# Designing an antibody Fv against a DUF6881 protein

The target is a DUF6881 domain-containing protein from Pseudomonadota.

Target sequence: MSSYIYSKWHNSPENYPVEFYSELNNDRFETRKVEIFKDGSLGFASQKASSKTTKLGIAAVPPLNEIANQAEFDIKTITPQQFEAKWKEATEK

Starting Fv, numbered sequentially along each chain: VH: EVQLVQSGAEVKKPGSSVKVSCKASGGSLSKHALSWVRQAPGQGLEWMGVIRGNLRDTDYAQKFQGRVTITADESTSTAYMELSSLRSEDTAVYYCARLEGWGYPDYFAYWGQGTLVTVSS VL: NFMLTQPHSVSESPGKTVTISCTRSSGNIAGYLVQWYQQRPGSAPTTVIYRNNKRPSGVPDRFSGSIDSSSNSASLTISGLKTEDEADYYCQSVDLSTNYVVFGGGTKLTVL

Modelled complex:
Amino acid sequence: MSSYIYSKWHNSPENYPVEFYSELNNDRFETRKVEIFKDGSLGFASQKASSKTTKLGIAAVPPLNEIANQAEFDIKTITPQQFEAKWKEATEK
Amino acid sequence: EVQLVQSGAEVKKPGSSVKVSCKASGGSLSKHALSWVRQAPGQGLEWMGVIRGNLRDTDYAQKFQGRVTITADESTSTAYMELSSLRSEDTAVYYCARLEGWGYPDYFAYWGQGTLVTVSS
Amino acid sequence: NFMLTQPHSVSESPGKTVTISCTRSSGNIAGYLVQWYQQRPGSAPTTVIYRNNKRPSGVPDRFSGSIDSSSNSASLTISGLKTEDEADYYCQSVDLSTNYVVFGGGTKLTVL
């Protein structure tokens, strides 16, 4: 069963995303991801396809409270519908 | 809390292969990315490649593509780096190191103690 | 891809402050993240600064990191130098186009 998270990276460097939408498997590895950059552009990744610069994370996502303890990140769970809306935005066109 | 323990020093002849192990203790290797970094005598650090535990995906620096193989055994929490067609220039200390960083894993939080590999005829 | 260039050596007396530079050859350094490692003789590297200016637990606050866009460089600053700070120091970034790790050439710090 997949889980879905949203995170925001406050003051990320210019070439890094400001927001992430992630679909996670039971082992907490990303199976799909959308990245949002400062200029509003979107990157996406899955095992089958990706935009040019976006890749699935290389490590399991830690427990949310460990991420939330980092002052530069906000993080929360989201619904599958919230993820799918962003995924469609990133992958269509 | 997490320690990376590497296999002992090795002496090899040119043209042979070496396989260095790196065992994680105090934590799981299978959910993390692990890199190998080498350092020739008197030289700087040189990144060789990475393995991603769950997906078993590898990326290798172009210099080592075709000669290096990085693998992992999740049941023993042990990663391996094998370097083939050894030359004297491959004499170095070989380190394993674990990447950390939410969002973009980008720094090495834990390092093994290093394994000296000497290639001499 | 890019290179990170460091001075080969720096030296300073105990109690003083030293700064070690790390210059990026292409792309604006302020758009990326820089790490710093300390390597004492005969030992493995350890992280002293990550993500430009953050210290891992256990690293003294006399170690600090900064970025200067005008010189396209990162700096590691060590104040209140101690003889135990005598080590090699490496900067590091990730090449986002390849996900390859790039190290600087290293700087030998001598504490006289």
């Amino acid at each position: 069963m997949s889980s879905y998270i949203y995170s925001k990276w406050h003051n990320s460097p210019e070439n890094y995303p400001v927001e992430f939408y992630s679909e996670l498997n039971n082992d907490r590895f990303e199976t799909r991801k959308v990245e949002i950059f400062k200029d509003g552009s979107l990157g996406f990744a899955s095992q089958k396809a990706s935009s040019k610069t976006t890749k699935l994370g290389i490590a399991a996502v830690p427990p949310l409270n460990e991420i939330a303890n980092q002052a530069e990140f906000d993080i929360k769970t989201i619904t599958p519908q919230q993820f799918e809306a962003k995924w469609k935005e990133a992958t269509e066109k | 809390e997490v320690q990376l323990v590497q296999s002992g020093a090795e002496v090899k002849k040119p043209g042979s292969s070496v396989k260095v192990s790196c065992k994680a203790s105090g934590g799981s290797l299978s959910k993390h990315a692990l890199s190998w970094v080498r350092q020739a005598p008197g030289q700087g650090l040189e990144w060789m490649g990475v393995i991603r535990g769950n997906l078993r995906d590898t990326d290798y620096a172009q210099k080592f593509q075709g000669r290096v193989t990085i693998t992992a055994d999740e049941s023993t929490s042990t990663a391996y780096m094998e370097l083939s067609s050894l030359r004297s220039e491959d004499t170095a200390v070989y380190y394993c190191a674990r990447l950390e960083g939410w969002g973009y894993p980008d720094y090495f939080a834990y390092w093994g103690q290093g394994t000296l590999v000497t290639v001499s005829s | 891809n890019f290179m990170l260039t460091q001075p080969h050596s720096v030296s300073e007396s105990p109690g003083k402050t030293v700064t070690i530079s790390c210059t990026r050859s292409s792309g604006n350094i302020a758009g990326y993240l820089v790490q710093w490692y300390q390597q004492r003789p005969g030992s493995a590297p350890t992280t002293v600064i990550y993500r430009n200016n953050k210290r891992p637990s256990g690293v003294p606050d006399r170690f600090s990191g900064s970025i200067d866009s005008s010189s396209n460089s990162a700096s590691l600053t060590i104040s209140g130098l101690k003889t135990e700070d005598e080590a090699d120091y490496y900067c590091q970034s990730v090449d986002l186009s390849t996900n390859y790790v790039v190290f600087g050439g290293g700087t030998k710090l001598t504490v006289l």

All structures and changes in binding described here are computed predictions, not measurements.

## Round 1

What follows from changing Y to D at light position 32 and R to Y at light position 51? Predicted binding is weaker than at the start. Light 32 shifts its hydrogen bond and packing from target N15 to Y16, while light 51 loses its salt bridge to target E72. Either change could be responsible.

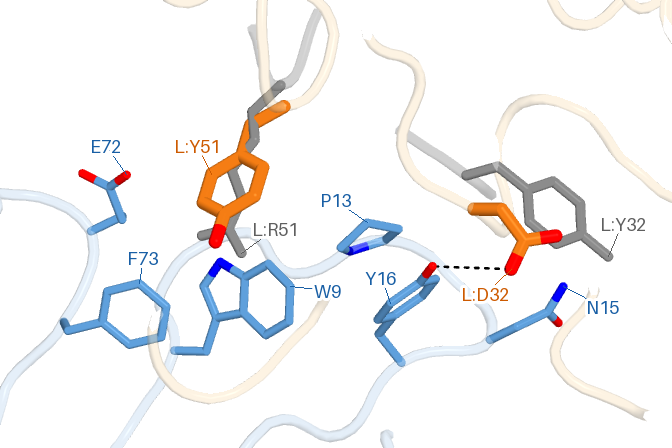
Light Y to D at 32 and R to Y at 51 near target N15, Y16 and E72, with old side chains gray, new ones orange and target residues blue. In every panel, a dashed line is a polar contact in that particular model; the text follows the consensus of the predictions, so the two can differ.

## Round 2

How about Y to M at heavy position 104, with N to Y at light position 99? Predicted affinity holds steady. Methionine gives up the hydrogen bond to target E35 but lies against target W9, Y16 and F20, so hydrophobic contact may compensate. Light 99 meets target K55 either way.

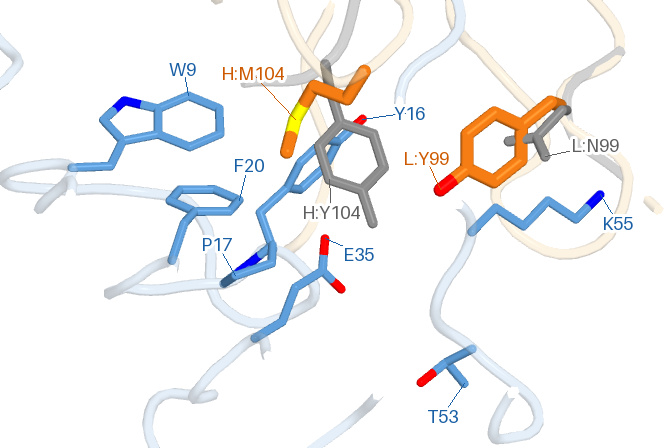
Heavy Y to M at 104 and light N to Y at 99, with target Y16, F20, E35 and K55.

## Round 3

What if W goes to I at heavy position 102, and G to V at heavy position 103? The modelled interaction is about as strong. Isoleucine loses the tryptophan's reach to target S7, V61, F73 and I75, but valine picks up S7, F73 and I75, perhaps offsetting that loss.

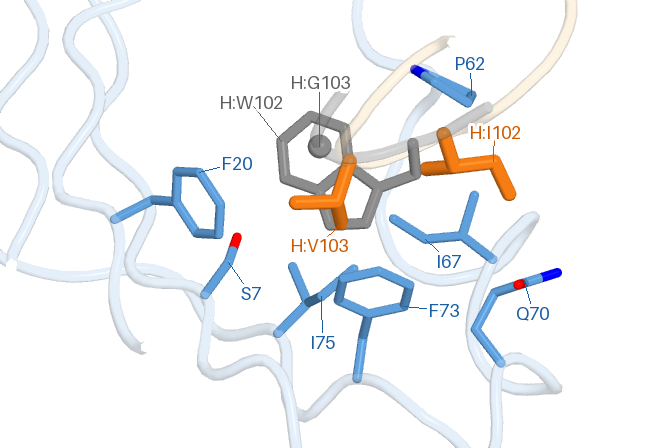
Heavy W to I at 102 and G to V at 103, with target P62, I67 and F73.

## Round 4

Do G to A at heavy position 103 and A to Y at light position 30 matter? Predicted binding hardly moves. The added methyl at heavy 103 reaches target F20 and F73, whereas light 30 still only grazes target P13 and E14. The starting design remains the running best.

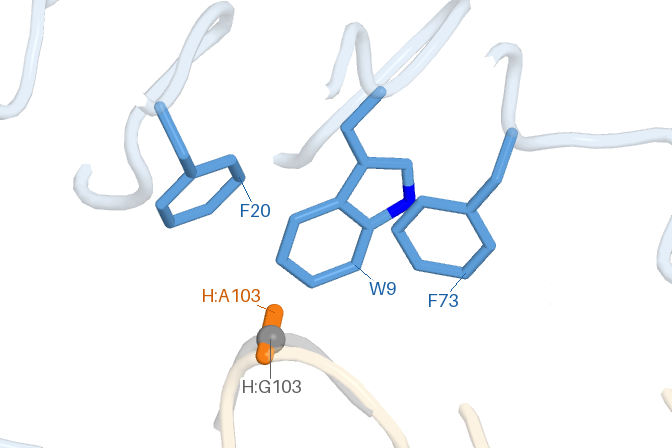
Heavy G to A at 103, with target W9, F20 and F73.

## Round 5

What about G to D at heavy position 103, with S to D at light position 97? The pair is expected to enhance affinity and enters the running best. Where glycine only brushed target K33, heavy D103 rests against target W9 and F73. Light 97, previously without a steady partner, skims target T53 and K55. Neither change can be credited alone.

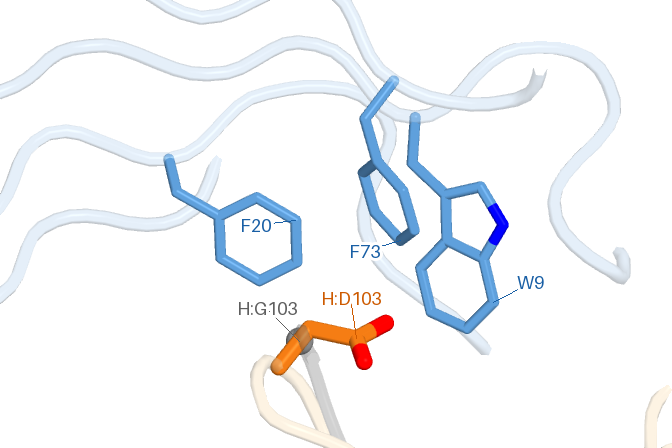
Heavy G to D at 103, with target W9, F20 and F73.

## Round 6

How does Y to S at light position 32 fare? Predicted affinity decreases. Serine keeps a hydroxyl but seems too short to replace the tyrosine's hydrogen bond and packing with target N15. Neighbouring light G31 also loses its bond to that residue's backbone.

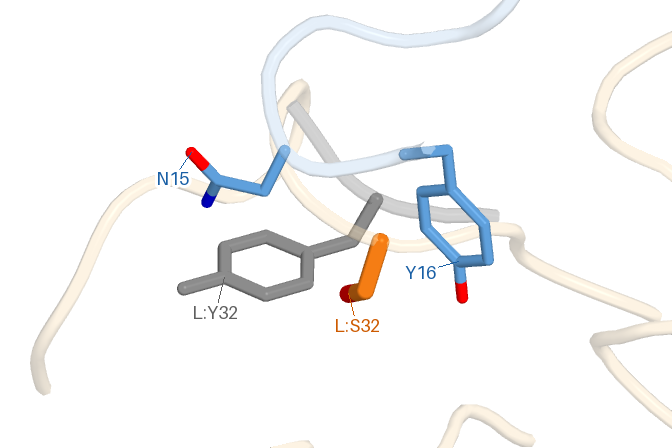
Light Y to S at 32, with target N15 and Y16.

## Round 7

What does S to M at heavy position 30 do? Predicted binding is essentially unchanged. Both side chains merely brush target F29, so the extra hydrophobic length apparently finds little to cover.

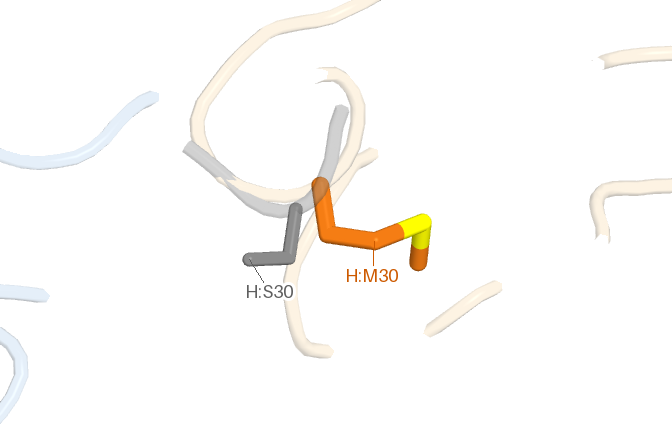
Heavy S to M at 30, with no target residue close enough to draw.

## Round 8

And Y to N at light position 32? The modelled interaction gets weaker. Asparagine preserves the hydrogen bond to target N15 but not the packing. Together with the serine result, this suggests that the aromatic ring itself contributes.

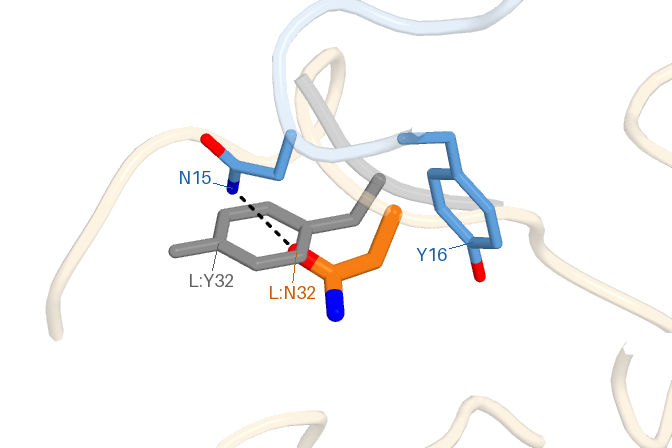
Light Y to N at 32, with target N15 and Y16.

## Round 9

What comes of Y to T at heavy position 104, with L to W at light position 96? The pair is expected to reduce affinity. Threonine contacts target G57 and I58, abandoning Y16, P17, F20 and the E35 hydrogen bond. Tryptophan reaches target P17 and T53 but leaves N15, which also loses its bonds to light G31. The two effects cannot be separated.

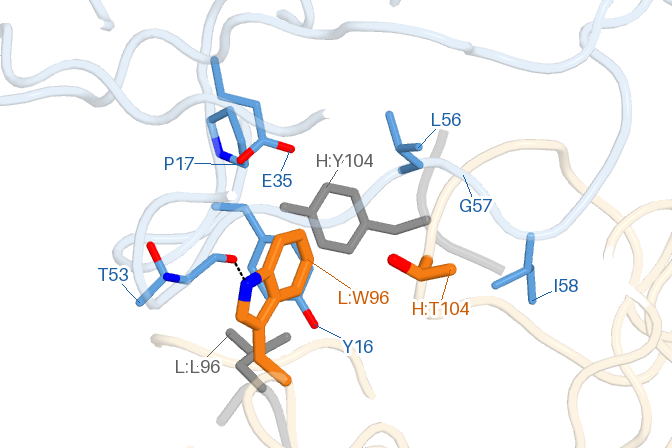
Heavy Y to T at 104 and light L to W at 96, with target Y16, P17, E35 and I58.

## Round 10

Where does N to V at heavy position 54 lead? Predicted binding is weaker. Contact with target F29 survives, but heavy K31 and G53 lose hydrogen bonds to the target backbone at D27 and I58, respectively. The branched valine may unsettle the local loop shape.

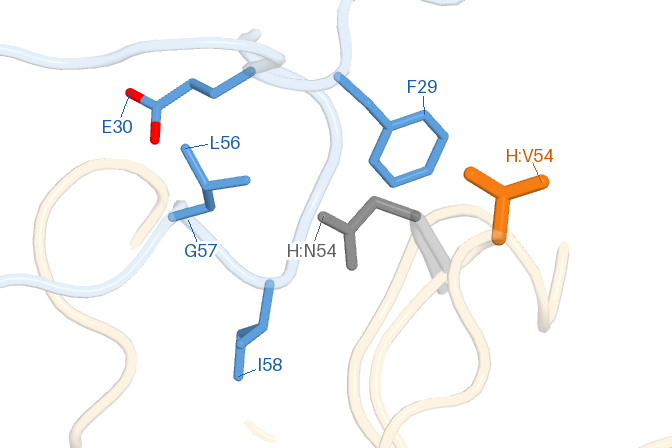
Heavy N to V at 54, with target F29 and I58.

## Round 11

Does P to A at heavy position 105 make a difference? Predicted affinity stays level. Proline's contact with target I58 gives way to a faint one with F73. Heavy D103 gains a salt bridge to target K33, possibly compensating.

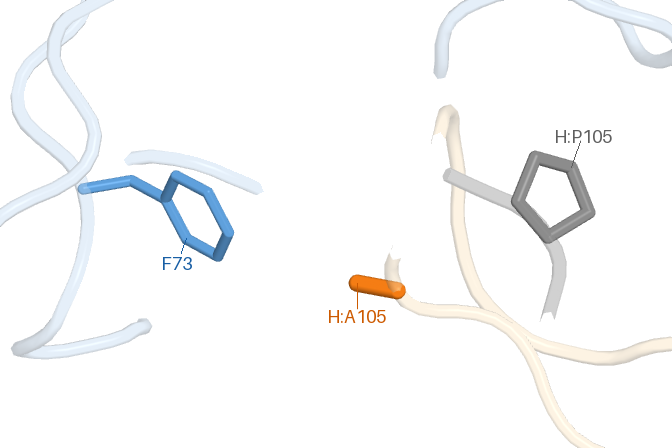
Heavy P to A at 105 near target F73, with the old binder overlaid on the new pose.

## Round 12

What happens with D to L at heavy position 103? The modelled interaction is much the same, so aspartate stays. Leucine keeps target F73 and trades W9 for F20, suggesting that negative charge is not essential among these rings.

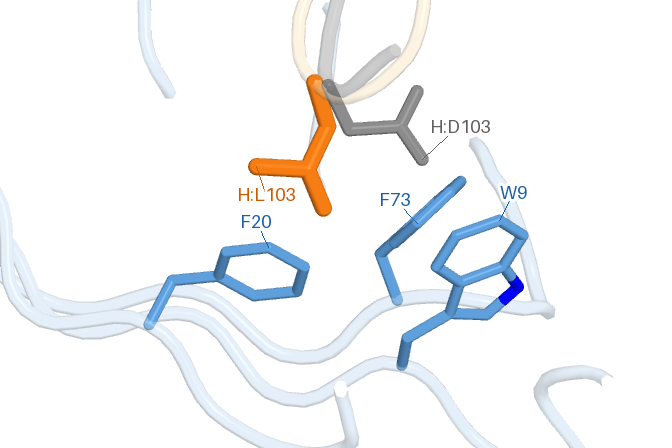
Heavy D to L at 103, with target W9, F20 and F73.

## Round 13

How do K to M at heavy position 31 and G to W at light position 31 play out? Predicted affinity decreases sharply. Methionine retains contact with target A60 but cannot make lysine's hydrogen bond to the target D27 backbone. Tryptophan leans on target E14 and N15, but the bonds from glycine's backbone to N15 vanish. Either loss may explain the drop.

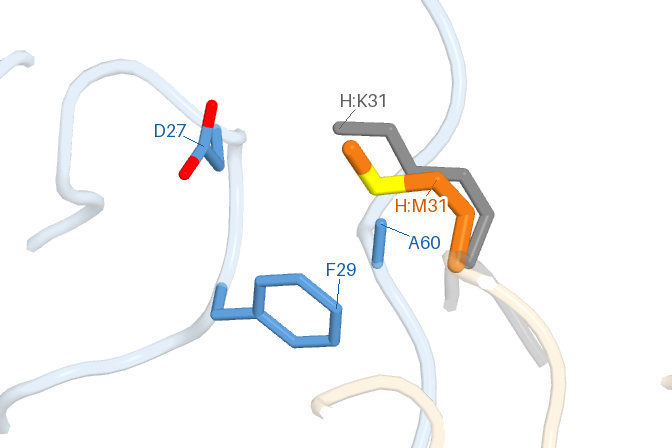
Heavy K to M at 31, with target D27, F29 and A60.

## Round 14

What of R to W at light position 51? Predicted binding is about the same, and arginine stays. The salt bridge to target E72 disappears, but the indole spreads across target W9, E72 and F73. Broader packing seems able to replace the charge pair.

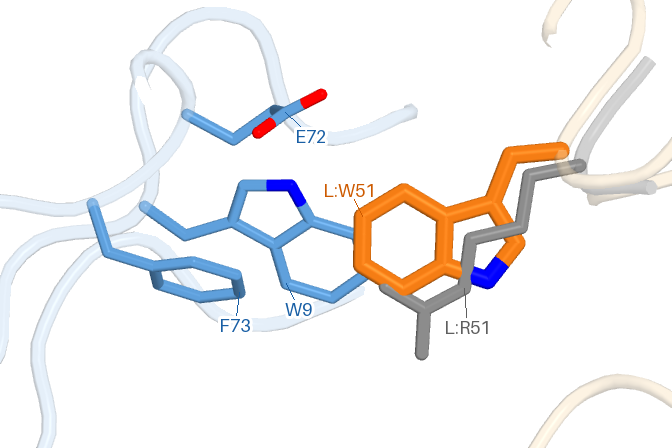
Light R to W at 51, with target W9, E72 and F73.

## Round 15

What results from G to R at heavy position 53? The modelled interaction gets much stronger, and the change joins the running best. Arginine keeps glycine's backbone bond to target I58, lies along target L56 and I58, and hydrogen-bonds to the target backbone at E30 and G57. Its long stem and polar tip plausibly suit this mix of hydrophobic side chains and accessible backbone. Heavy W102 also gains backbone bonds to target I58 and A59.

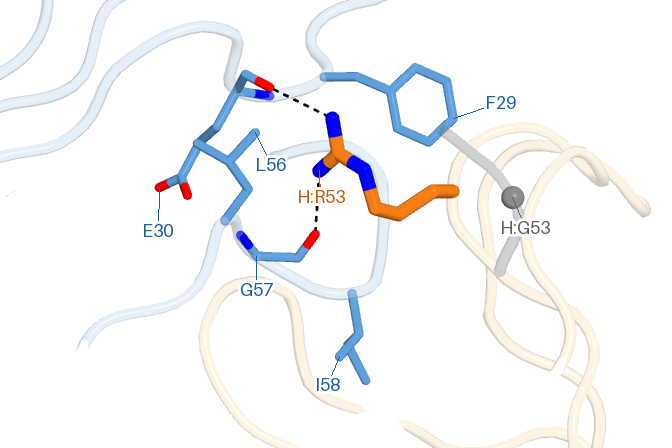
Heavy G to R at 53, with target E30, L56, G57 and I58.

## Round 16

How about L to V at light position 96? Predicted binding is far weaker. Valine still meets target Y16 but loses leucine's contact with target N15 and its backbone hydrogen bond to target K55. Leucine's particular reach and shape may matter, though these losses only partly explain so large a drop.

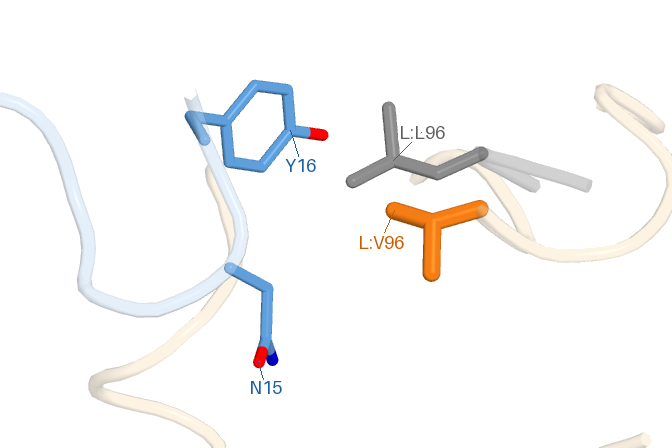
Light L to V at 96, with target N15 and Y16.

## Round 17

What does A to M at light position 30 bring? Predicted affinity is little altered. Like alanine and tyrosine before it, methionine only skirts target P13 and E14, suggesting a peripheral position.

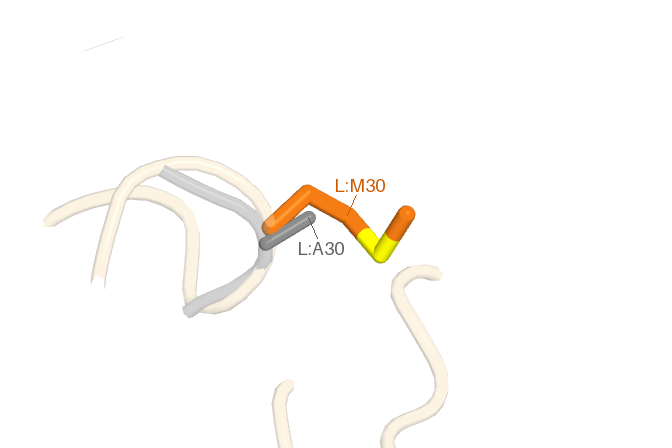
Light A to M at 30, with no target residue close enough to draw.

## Round 18

What follows from N to W at light position 99? Predicted affinity increases, and the running best takes the change. Asparagine scarcely reached target K55 and I58, whereas tryptophan settles against both and L56. Its broad ring probably covers surface that tyrosine missed in round 2, although the surrounding design differed then.

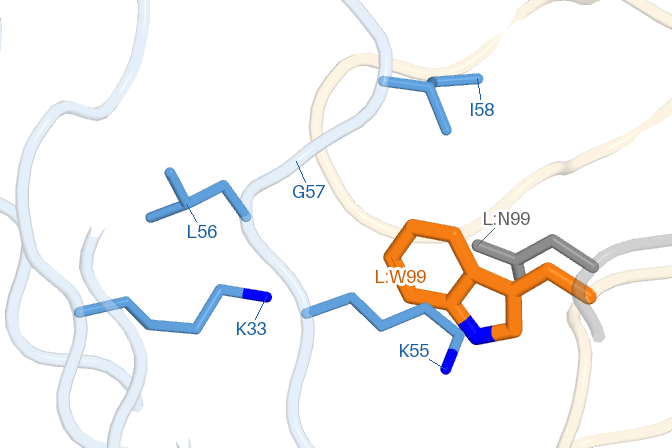
Light N to W at 99, with target K55, L56 and I58.

## What this target wants

The best design overall carries heavy R53 and D103 with light D97 and W99. Its predicted binding is far stronger than at the start, and its interface is modelled with confidence.

Final Fv: VH: EVQLVQSGAEVKKPGSSVKVSCKASGGSLSKHALSWVRQAPGQGLEWMGVIRRNLRDTDYAQKFQGRVTITADESTSTAYMELSSLRSEDTAVYYCARLEGWDYPDYFAYWGQGTLVTVSS VL: NFMLTQPHSVSESPGKTVTISCTRSSGNIAGYLVQWYQQRPGSAPTTVIYRNNKRPSGVPDRFSGSIDSSSNSASLTISGLKTEDEADYYCQSVDLDTWYVVFGGGTKLTVL

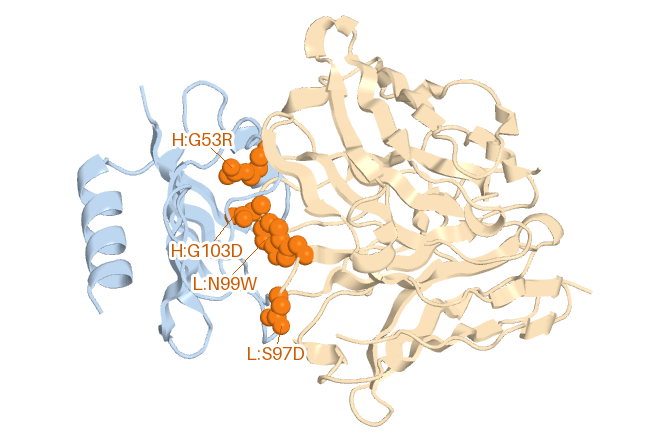
The final complex, with the target pale blue, the binder pale orange and changed side chains as orange spheres.

The predictions favor long or broad side chains against the target loop from K55 to I58: arginine at heavy 53 and tryptophan at light 99. Around target N15 and Y16, they favor keeping tyrosine at light 32 for packing and hydrogen bonding, leucine at light 96, and probably glycine at light 31.

Heavy 102 to 104 cover the target's hydrophobic residues, including F20, I67 and F73, and accept several combinations that preserve this coverage. Heavy D103 and light D97 are supported only as a pair. Light 51 can face target E72 with either arginine or tryptophan.

The predictions discourage smaller side chains at light 32 and 96, valine at heavy 54 and, from paired changes only, threonine at heavy 104 or replacing heavy K31 and light G31. Extra bulk at position 30 of either chain offers no predicted benefit.